# Fitting a nanobody to Cas2

The surface this nanobody covers is mainly one face of a helix, with a little neighboring loop, on the CRISPR-associated endoribonuclease Cas2 from Actinomycetota. Every structure and outcome here is computed rather than measured.

Target sequence: MARRRYLLAYDIRDERRLRAVANCVEGYGHRMQYSVFICDLSPAELVFLRTDIDQLICHSEDSIMLIDLGSSDNPSGIVFLGRHQRLPDRGATII

Starting nanobody: QVQLVESGGGVVQAGGSLRLSCAASGSNIKDYIWAWYRQAPGNVRRLVAAIGPDGSDANYEDSVRGRFTISRDNAENTVSLQMNSLKPEDTAIYYCNVIKDDDDQGELTSSWGQGTQVTVSS

Numbering is sequential along each chain, not by an antibody scheme. Initially, binder Ile33, Leu47, Ala50, Pro53, Asn59 and Ile99 cover a largely nonpolar patch formed by target Pro43, Ala44, Glu45, Val47, Phe48 and Thr51. Binder Asp57 hydrogen-bonds at the start of that helix, and binder Asp54 touches target Met1.

Each step mutates the best design so far, called the template, and is compared with it.

## 1. S56F and D57F

What is the expected affinity change for the S56F, D57F variant?

Result: A large decrease. In the template's CDR2, Ser56 only grazes target Met1, while binder Asp57 hydrogen-bonds to target Ser42 and the backbone of target Ala44. The variant has no reliable placement. Phenylalanine cannot make those bonds, a plausible cause, though neither mutation is isolated.

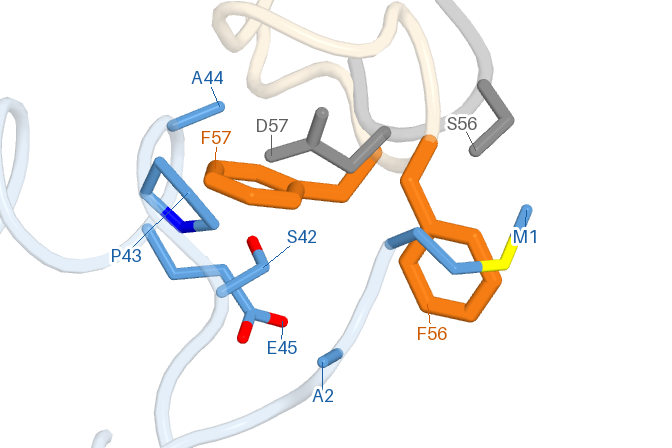
S56F and D57F overlaid on the template's pose, with old side chains gray, new ones orange, and target residues, including Met1, Ser42 and Ala44, blue. Throughout, dashed lines are the polar contacts of just the one model drawn; the text counts only contacts that most of the models share.

## 2. I33R and N59M

Can I order I33R with N59M without expecting to lose binding?

Result: No, predicted binding drops sharply. Binder Ile33 had rested on target Pro43 and Val47, and binder Asn59 on target Ala44, Glu45 and Phe48. No convincing complex now emerges. A long, charged arginine probably suits that nonpolar spot poorly, but the methionine may share the blame.

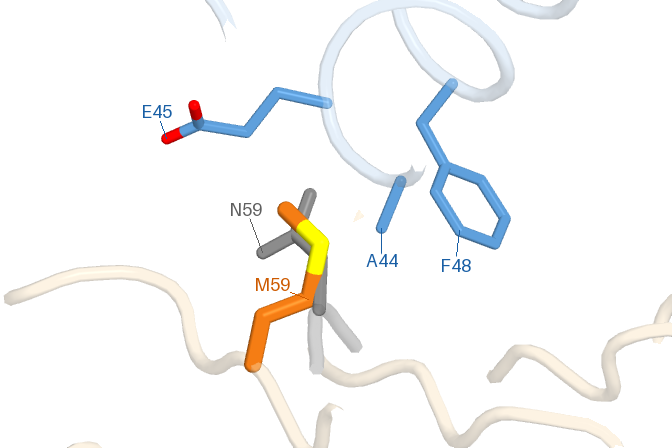
N59M beside target Ala44, Glu45 and Phe48.

## 3. A50M and N59L

Does the A50M, N59L variant show enhanced predicted affinity over the template?

Result: No, greatly diminished. Binder Ala50 and Asn59 both lie against target Ala44 and Phe48 in the template, whereas the variant's position is uncertain. Methionine may overfill the space alanine occupies, or leucine may fit worse than asparagine. Extra hydrophobicity helps only where the shape fits.

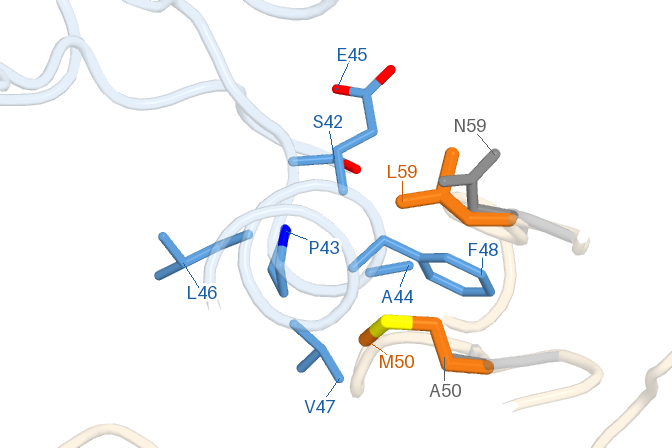
A50M and N59L overlaid on the template's pose, near target Ala44, Val47 and Phe48.

## 4. S110E

What is the expected affinity change for S110E?

Result: None to speak of, so the template stays. Neither serine nor glutamate at this CDR3 position holds a contact with Cas2. Elsewhere, shifts include a new hydrogen bond from binder Tyr37 to target Thr51 and a lost one from binder Asp57 to target Ser42, with no net benefit.

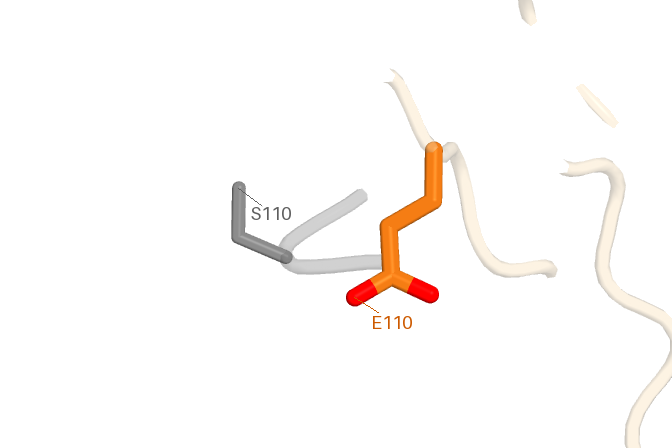
S110E with the template overlaid on the variant's pose and no target residue close enough to draw.

## 5. S56T

Can I order S56T without worrying about losing binding?

Result: Yes, binding is predicted to hold steady. Binder Ser56 brushes target Met1, and threonine makes no lasting contact. Binder Pro53 and Asp57 lose packing against target Pro43 and Ser42, respectively, at no evident cost. The template is unchanged.

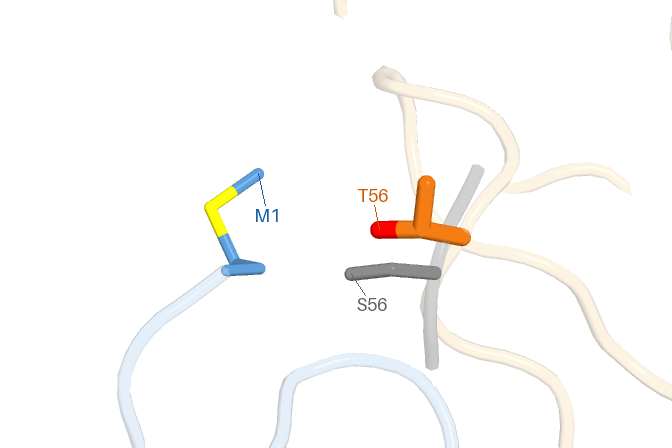
S56T near target Met1.

## 6. E107K and T109Y

Is the E107K, T109Y variant predicted to bind more tightly than the template?

Result: No, more weakly. Neither CDR3 position engages the target before or after, so contacts do not explain the loss. Reversing a charge might disturb the loop or its electrostatic fit to Cas2, but that is conjecture.

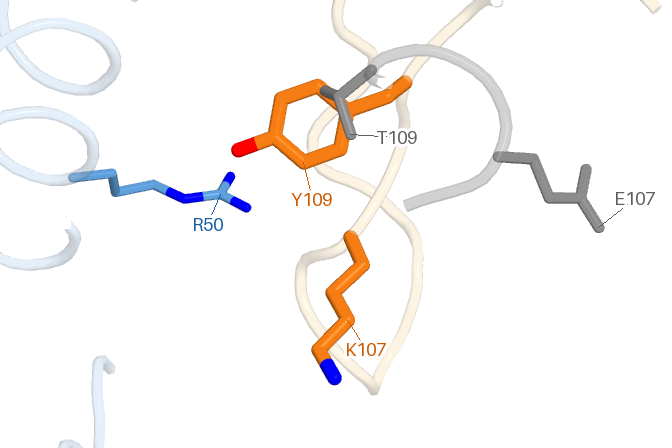
E107K and T109Y near target Arg50, with the template overlaid on the variant's pose.

## 7. A58D and D101Y

What affinity change is expected from A58D with D101Y?

Result: Essentially none, and neither mutation is kept. Binder residue 58 skims target Ala44 as either alanine or aspartate. Binder Tyr101 reaches target Pro43, where Asp101 had no regular partner. An added contact does not guarantee a better design.

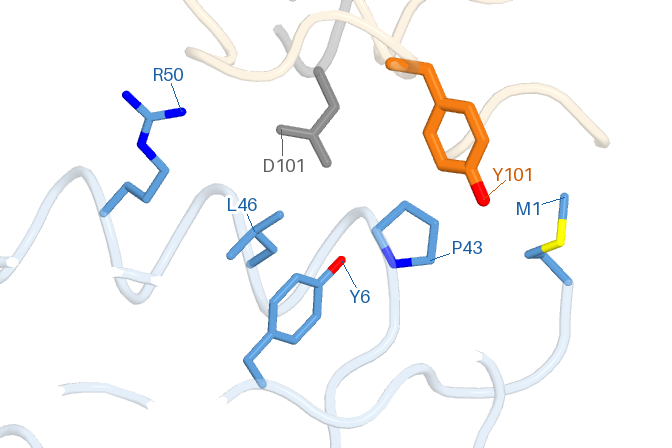
D101Y with target Pro43, Leu46 and Arg50.

## 8. I33Q and D57N

Can I order I33Q with D57N and expect to keep binding?

Result: No, predicted binding falls steeply, and the variant cannot be placed with confidence. Glutamine brings a polar group to where binder Ile33 met target Pro43 and Val47. Asparagine removes binder Asp57's charge beside target Ser42 and Ala44, at a helix's amino end, where negative charge is generally favorable. Either change could be responsible.

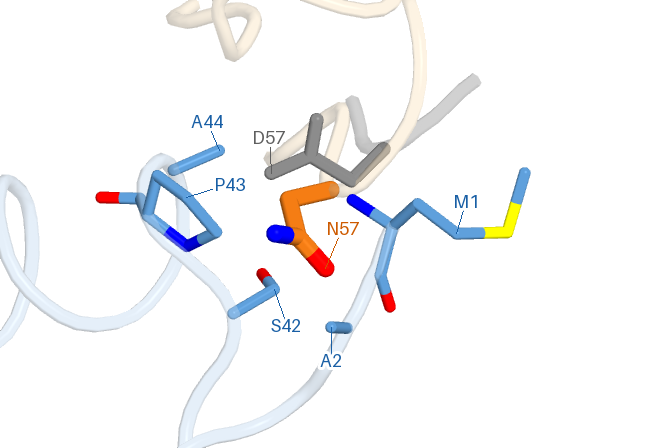
D57N overlaid on the template's pose, near target Ser42, Pro43 and Ala44.

## 9. P53S and D54E

Does the P53S, D54E variant show enhanced computed affinity?

Result: No, comparable, so the template stays. Binder Pro53 had touched target Pro43, and binder Asp54 target Met1. Neither replacement keeps its contact, suggesting that this part of CDR2 contributes little.

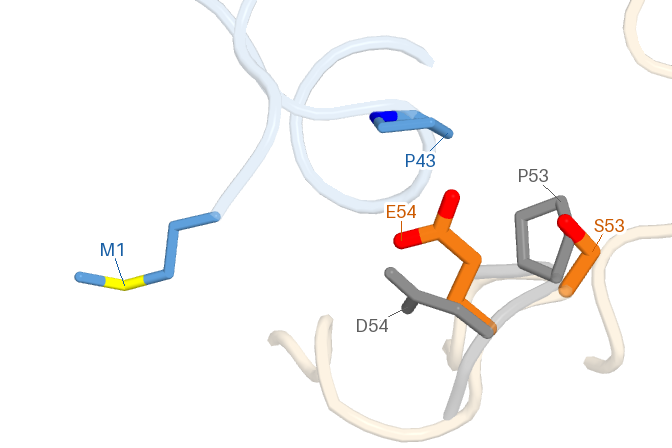
P53S and D54E near target Met1 and Pro43.

## 10. D101M and S110E

What is the expected affinity change for the D101M, S110E variant?

Result: An increase, and this becomes the template. Both positions previously lacked stable contacts. Now binder Met101 lies against target Leu46, a good nonpolar match, and binder Glu110 forms a salt bridge with target Arg50. Binder Leu108 also meets that arginine, binder Ala50 reaches target Val47, and binder Tyr37 hydrogen-bonds to target Thr51.

Since S110E alone is neutral in step 4, the gain appears to need Met101, perhaps because it seats CDR3 where the salt bridge can form.

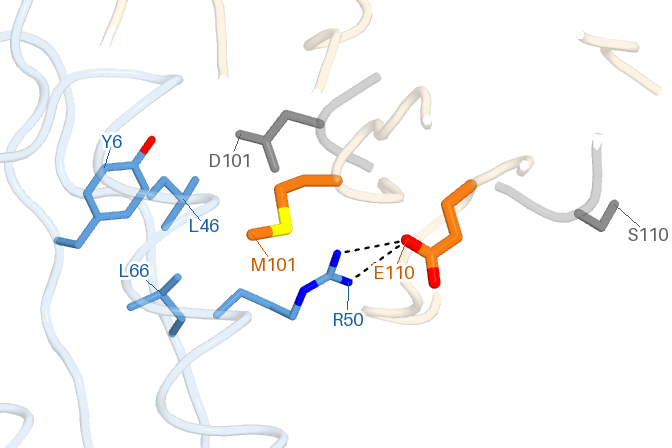
D101M and S110E with target Tyr6, Leu46, Arg50 and Leu66.

## 11. M101Q

Can I order M101Q without worrying about losing binding?

Result: No, binding is predicted to drop, so Met101 stays. Glutamine is similar in length but polar, and it loses the contact with target Leu46. The salt bridge from binder Glu110 to target Arg50 also disappears, supporting the idea that methionine anchors the loop.

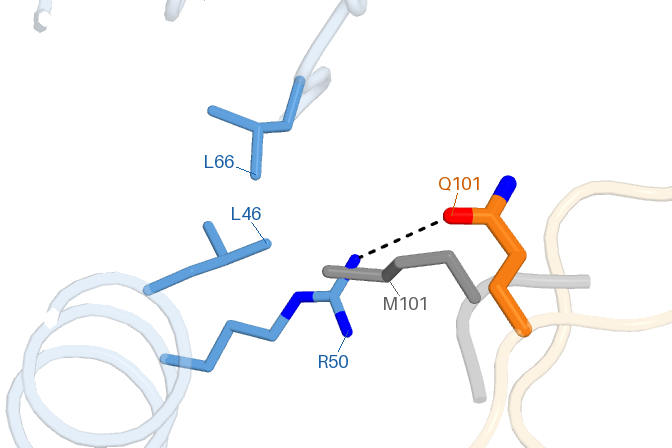
M101Q near target Leu46, Arg50 and Leu66.

## 12. A35P and S56P

Does A35P with S56P enhance predicted affinity over the template?

Result: No, it diminishes it. Binder Pro35 presses on target Val47, which alanine only brushed, binder Pro56 newly grazes target Met1, and binder Asp57 adds packing against target Ala44. These gains do not explain the decline. Proline restricts the backbone and removes its amide hydrogen, so either mutation might strain the nanobody.

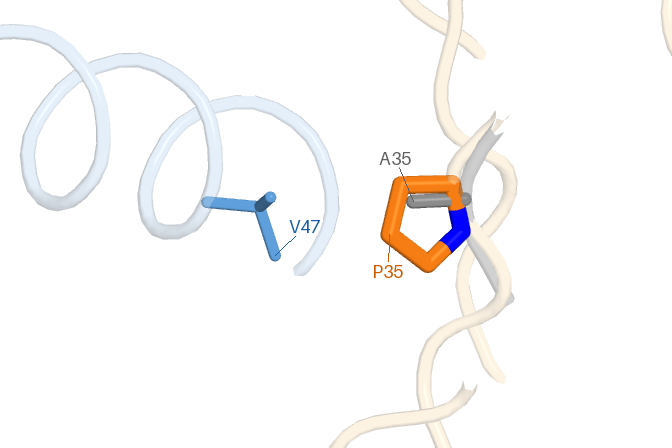
A35P beside target Val47.

## 13. A35Y and D57V

What affinity change is expected from A35Y with D57V?

Result: A large decrease, with no dependable bound arrangement. Tyrosine may be too bulky where binder Ala35 just reached target Val47. Valine cannot reproduce binder Asp57's hydrogen bonds to target Ser42 and Ala44. The two effects cannot be separated here.

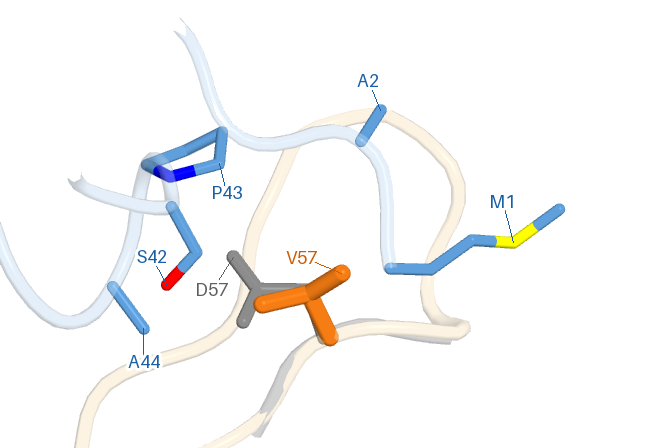
D57V overlaid on the template's pose, near target Ser42, Pro43 and Ala44.

## 14. S56N

Can I order S56N without expecting to lose binding?

Result: Yes, modelled binding holds steady, and the template stays. Neither Ser56 nor Asn56 of the binder maintains a target contact. Together with step 5, this suggests that small polar residues are interchangeable here.

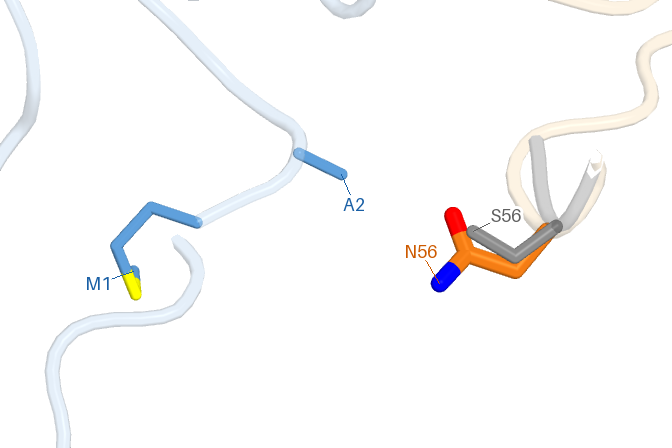
S56N near target Met1 and Ala2.

## 15. A50Y and N59T

Does the A50Y, N59T variant show enhanced predicted affinity?

Result: No, greatly diminished. In the template, binder Ala50 nestles among target Ala44, Val47 and Phe48, and binder Asn59 touches that phenylalanine. The variant finds no trustworthy fit. As in step 3, a large residue at binder position 50 may push the helix away, although both steps also replace Asn59.

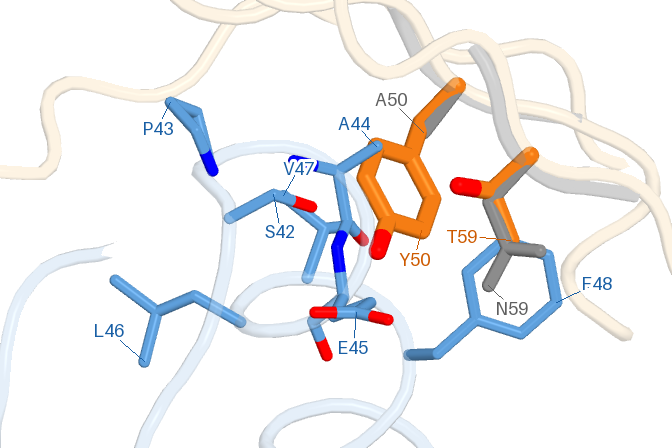
A50Y and N59T overlaid on the template's pose, near target Ala44, Val47 and Phe48.

## 16. D103F

What is the expected affinity change for D103F?

Result: An increase, and the mutation joins the template. Binder Asp103 had no consistent partner, whereas Phe103 lies against target Tyr6, Leu66 and Asp68, extending the interface onto the strands. The ring probably buries nonpolar surface, and removing a negative charge near target Asp68 may also help. Binder Met101 additionally gains contact with target Arg50.

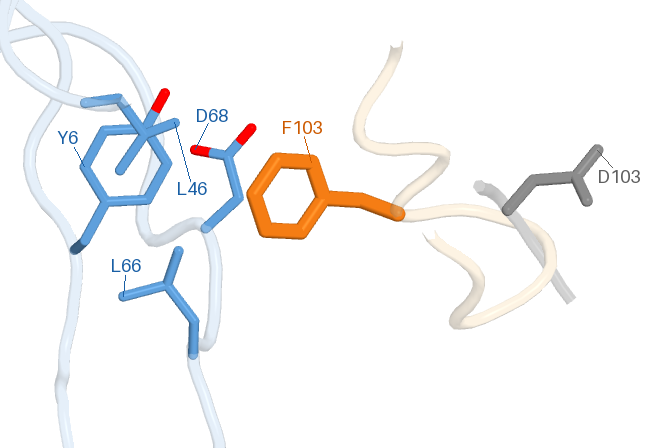
D103F with target Tyr6, Leu46, Leu66 and Asp68.

## 17. I33V and G55P

Can I order I33V with G55P without worrying about losing binding?

Result: Yes, binding is predicted to improve, and both mutations enter the template. Binder Val33 keeps isoleucine's contacts with target Pro43 and Val47, while binder residue 55 has no lasting contact in either form. Binder Ile99 gains packing against target Val47 as binder Ala50 loses it, and binder Asp57 shifts its packing from target Ser42 and Pro43 to Ala44.

The smaller valine may let the surfaces settle together, or proline may stiffen CDR2. Neither can be credited alone.

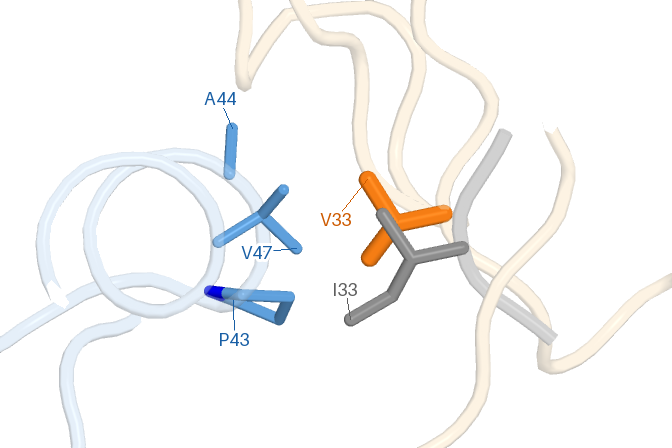
I33V beside target Pro43, Ala44 and Val47.

## 18. I99E and D104S

Is the I99E, D104S variant predicted to bind more tightly than the template?

Result: No, far more weakly, and its placement becomes unreliable. Binder Ile99 had covered target Val47, while binder Asp104 had no stable contact. Putting a charge against that valine is the likelier cause, though it is not tested separately.

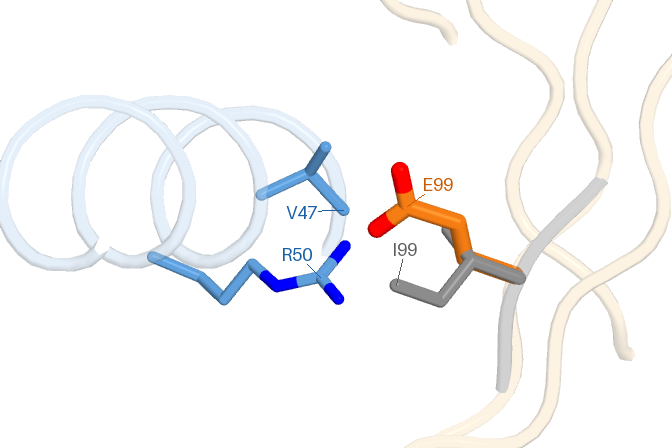
I99E overlaid on the template's pose, near target Val47 and Arg50.

## 19. T109Y

What is the expected affinity change for T109Y?

Result: None to speak of, so the template stays. Neither threonine nor tyrosine engages Cas2 here. This points toward E107K as the liability in step 6, although the template has since changed.

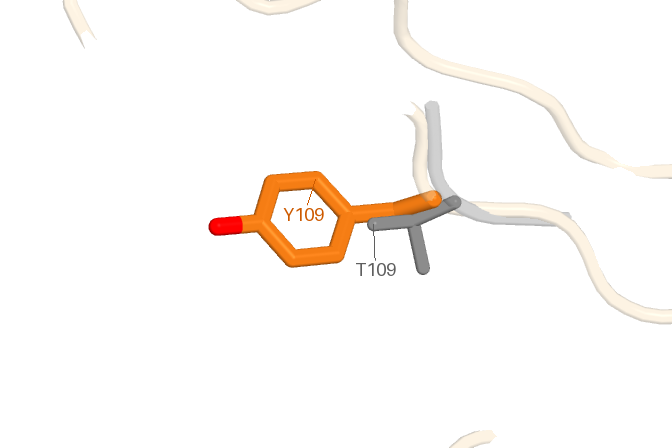
T109Y, with no target residue close enough to draw.

## The resulting design

The best design comes from step 17 and carries I33V, G55P, D101M, D103F and S110E. It is predicted to be far better than the starting nanobody, with a confidently modelled interface.

Final nanobody: QVQLVESGGGVVQAGGSLRLSCAASGSNIKDYVWAWYRQAPGNVRRLVAAIGPDPSDANYEDSVRGRFTISRDNAENTVSLQMNSLKPEDTAIYYCNVIKMDFDQGELTESWGQGTQVTVSS

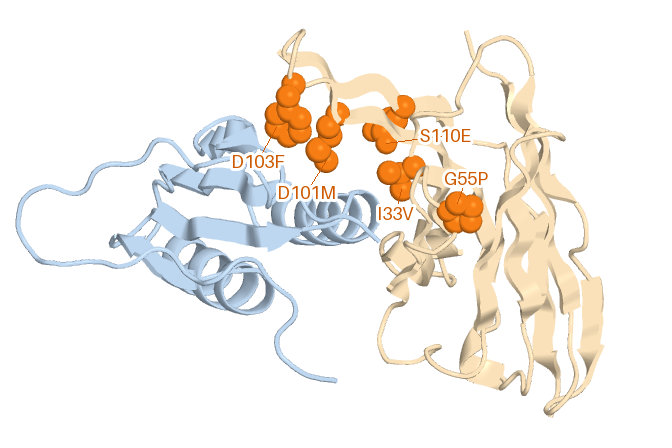
The final complex, with Cas2 pale blue, the nanobody pale orange, and side chains that differ from the start as orange spheres.

## What Cas2 wants from a binder

The predictions favor a close, mostly nonpolar cover over target Pro43, Ala44, Val47 and Phe48, supplied by binder Val33, Leu47, Ile99 and a small Ala50, with Asn59 alongside. Polar contacts flank it: binder Asp57 hydrogen-bonds to target Ser42 and the Ala44 backbone, binder Tyr37 to target Thr51, and the backbone of binder Arg45 to target Gln55.

The clearest predicted gains come from CDR3. They favor methionine at binder position 101 against target Leu46 and Arg50, and an aromatic ring at binder position 103 against target Tyr6, Leu46, Leu66 and Asp68. Binder Leu108 and Glu110 both engage target Arg50, though the salt bridge appears only alongside binder Met101.

The predictions disfavor glutamine at binder position 101. On the less certain evidence of paired mutations, they also argue against polar or charged residues at binder positions 33 and 99, bulk at 35 and 50, prolines at 35 and 56 together, lysine at 107, and replacing Asp57 or Asn59.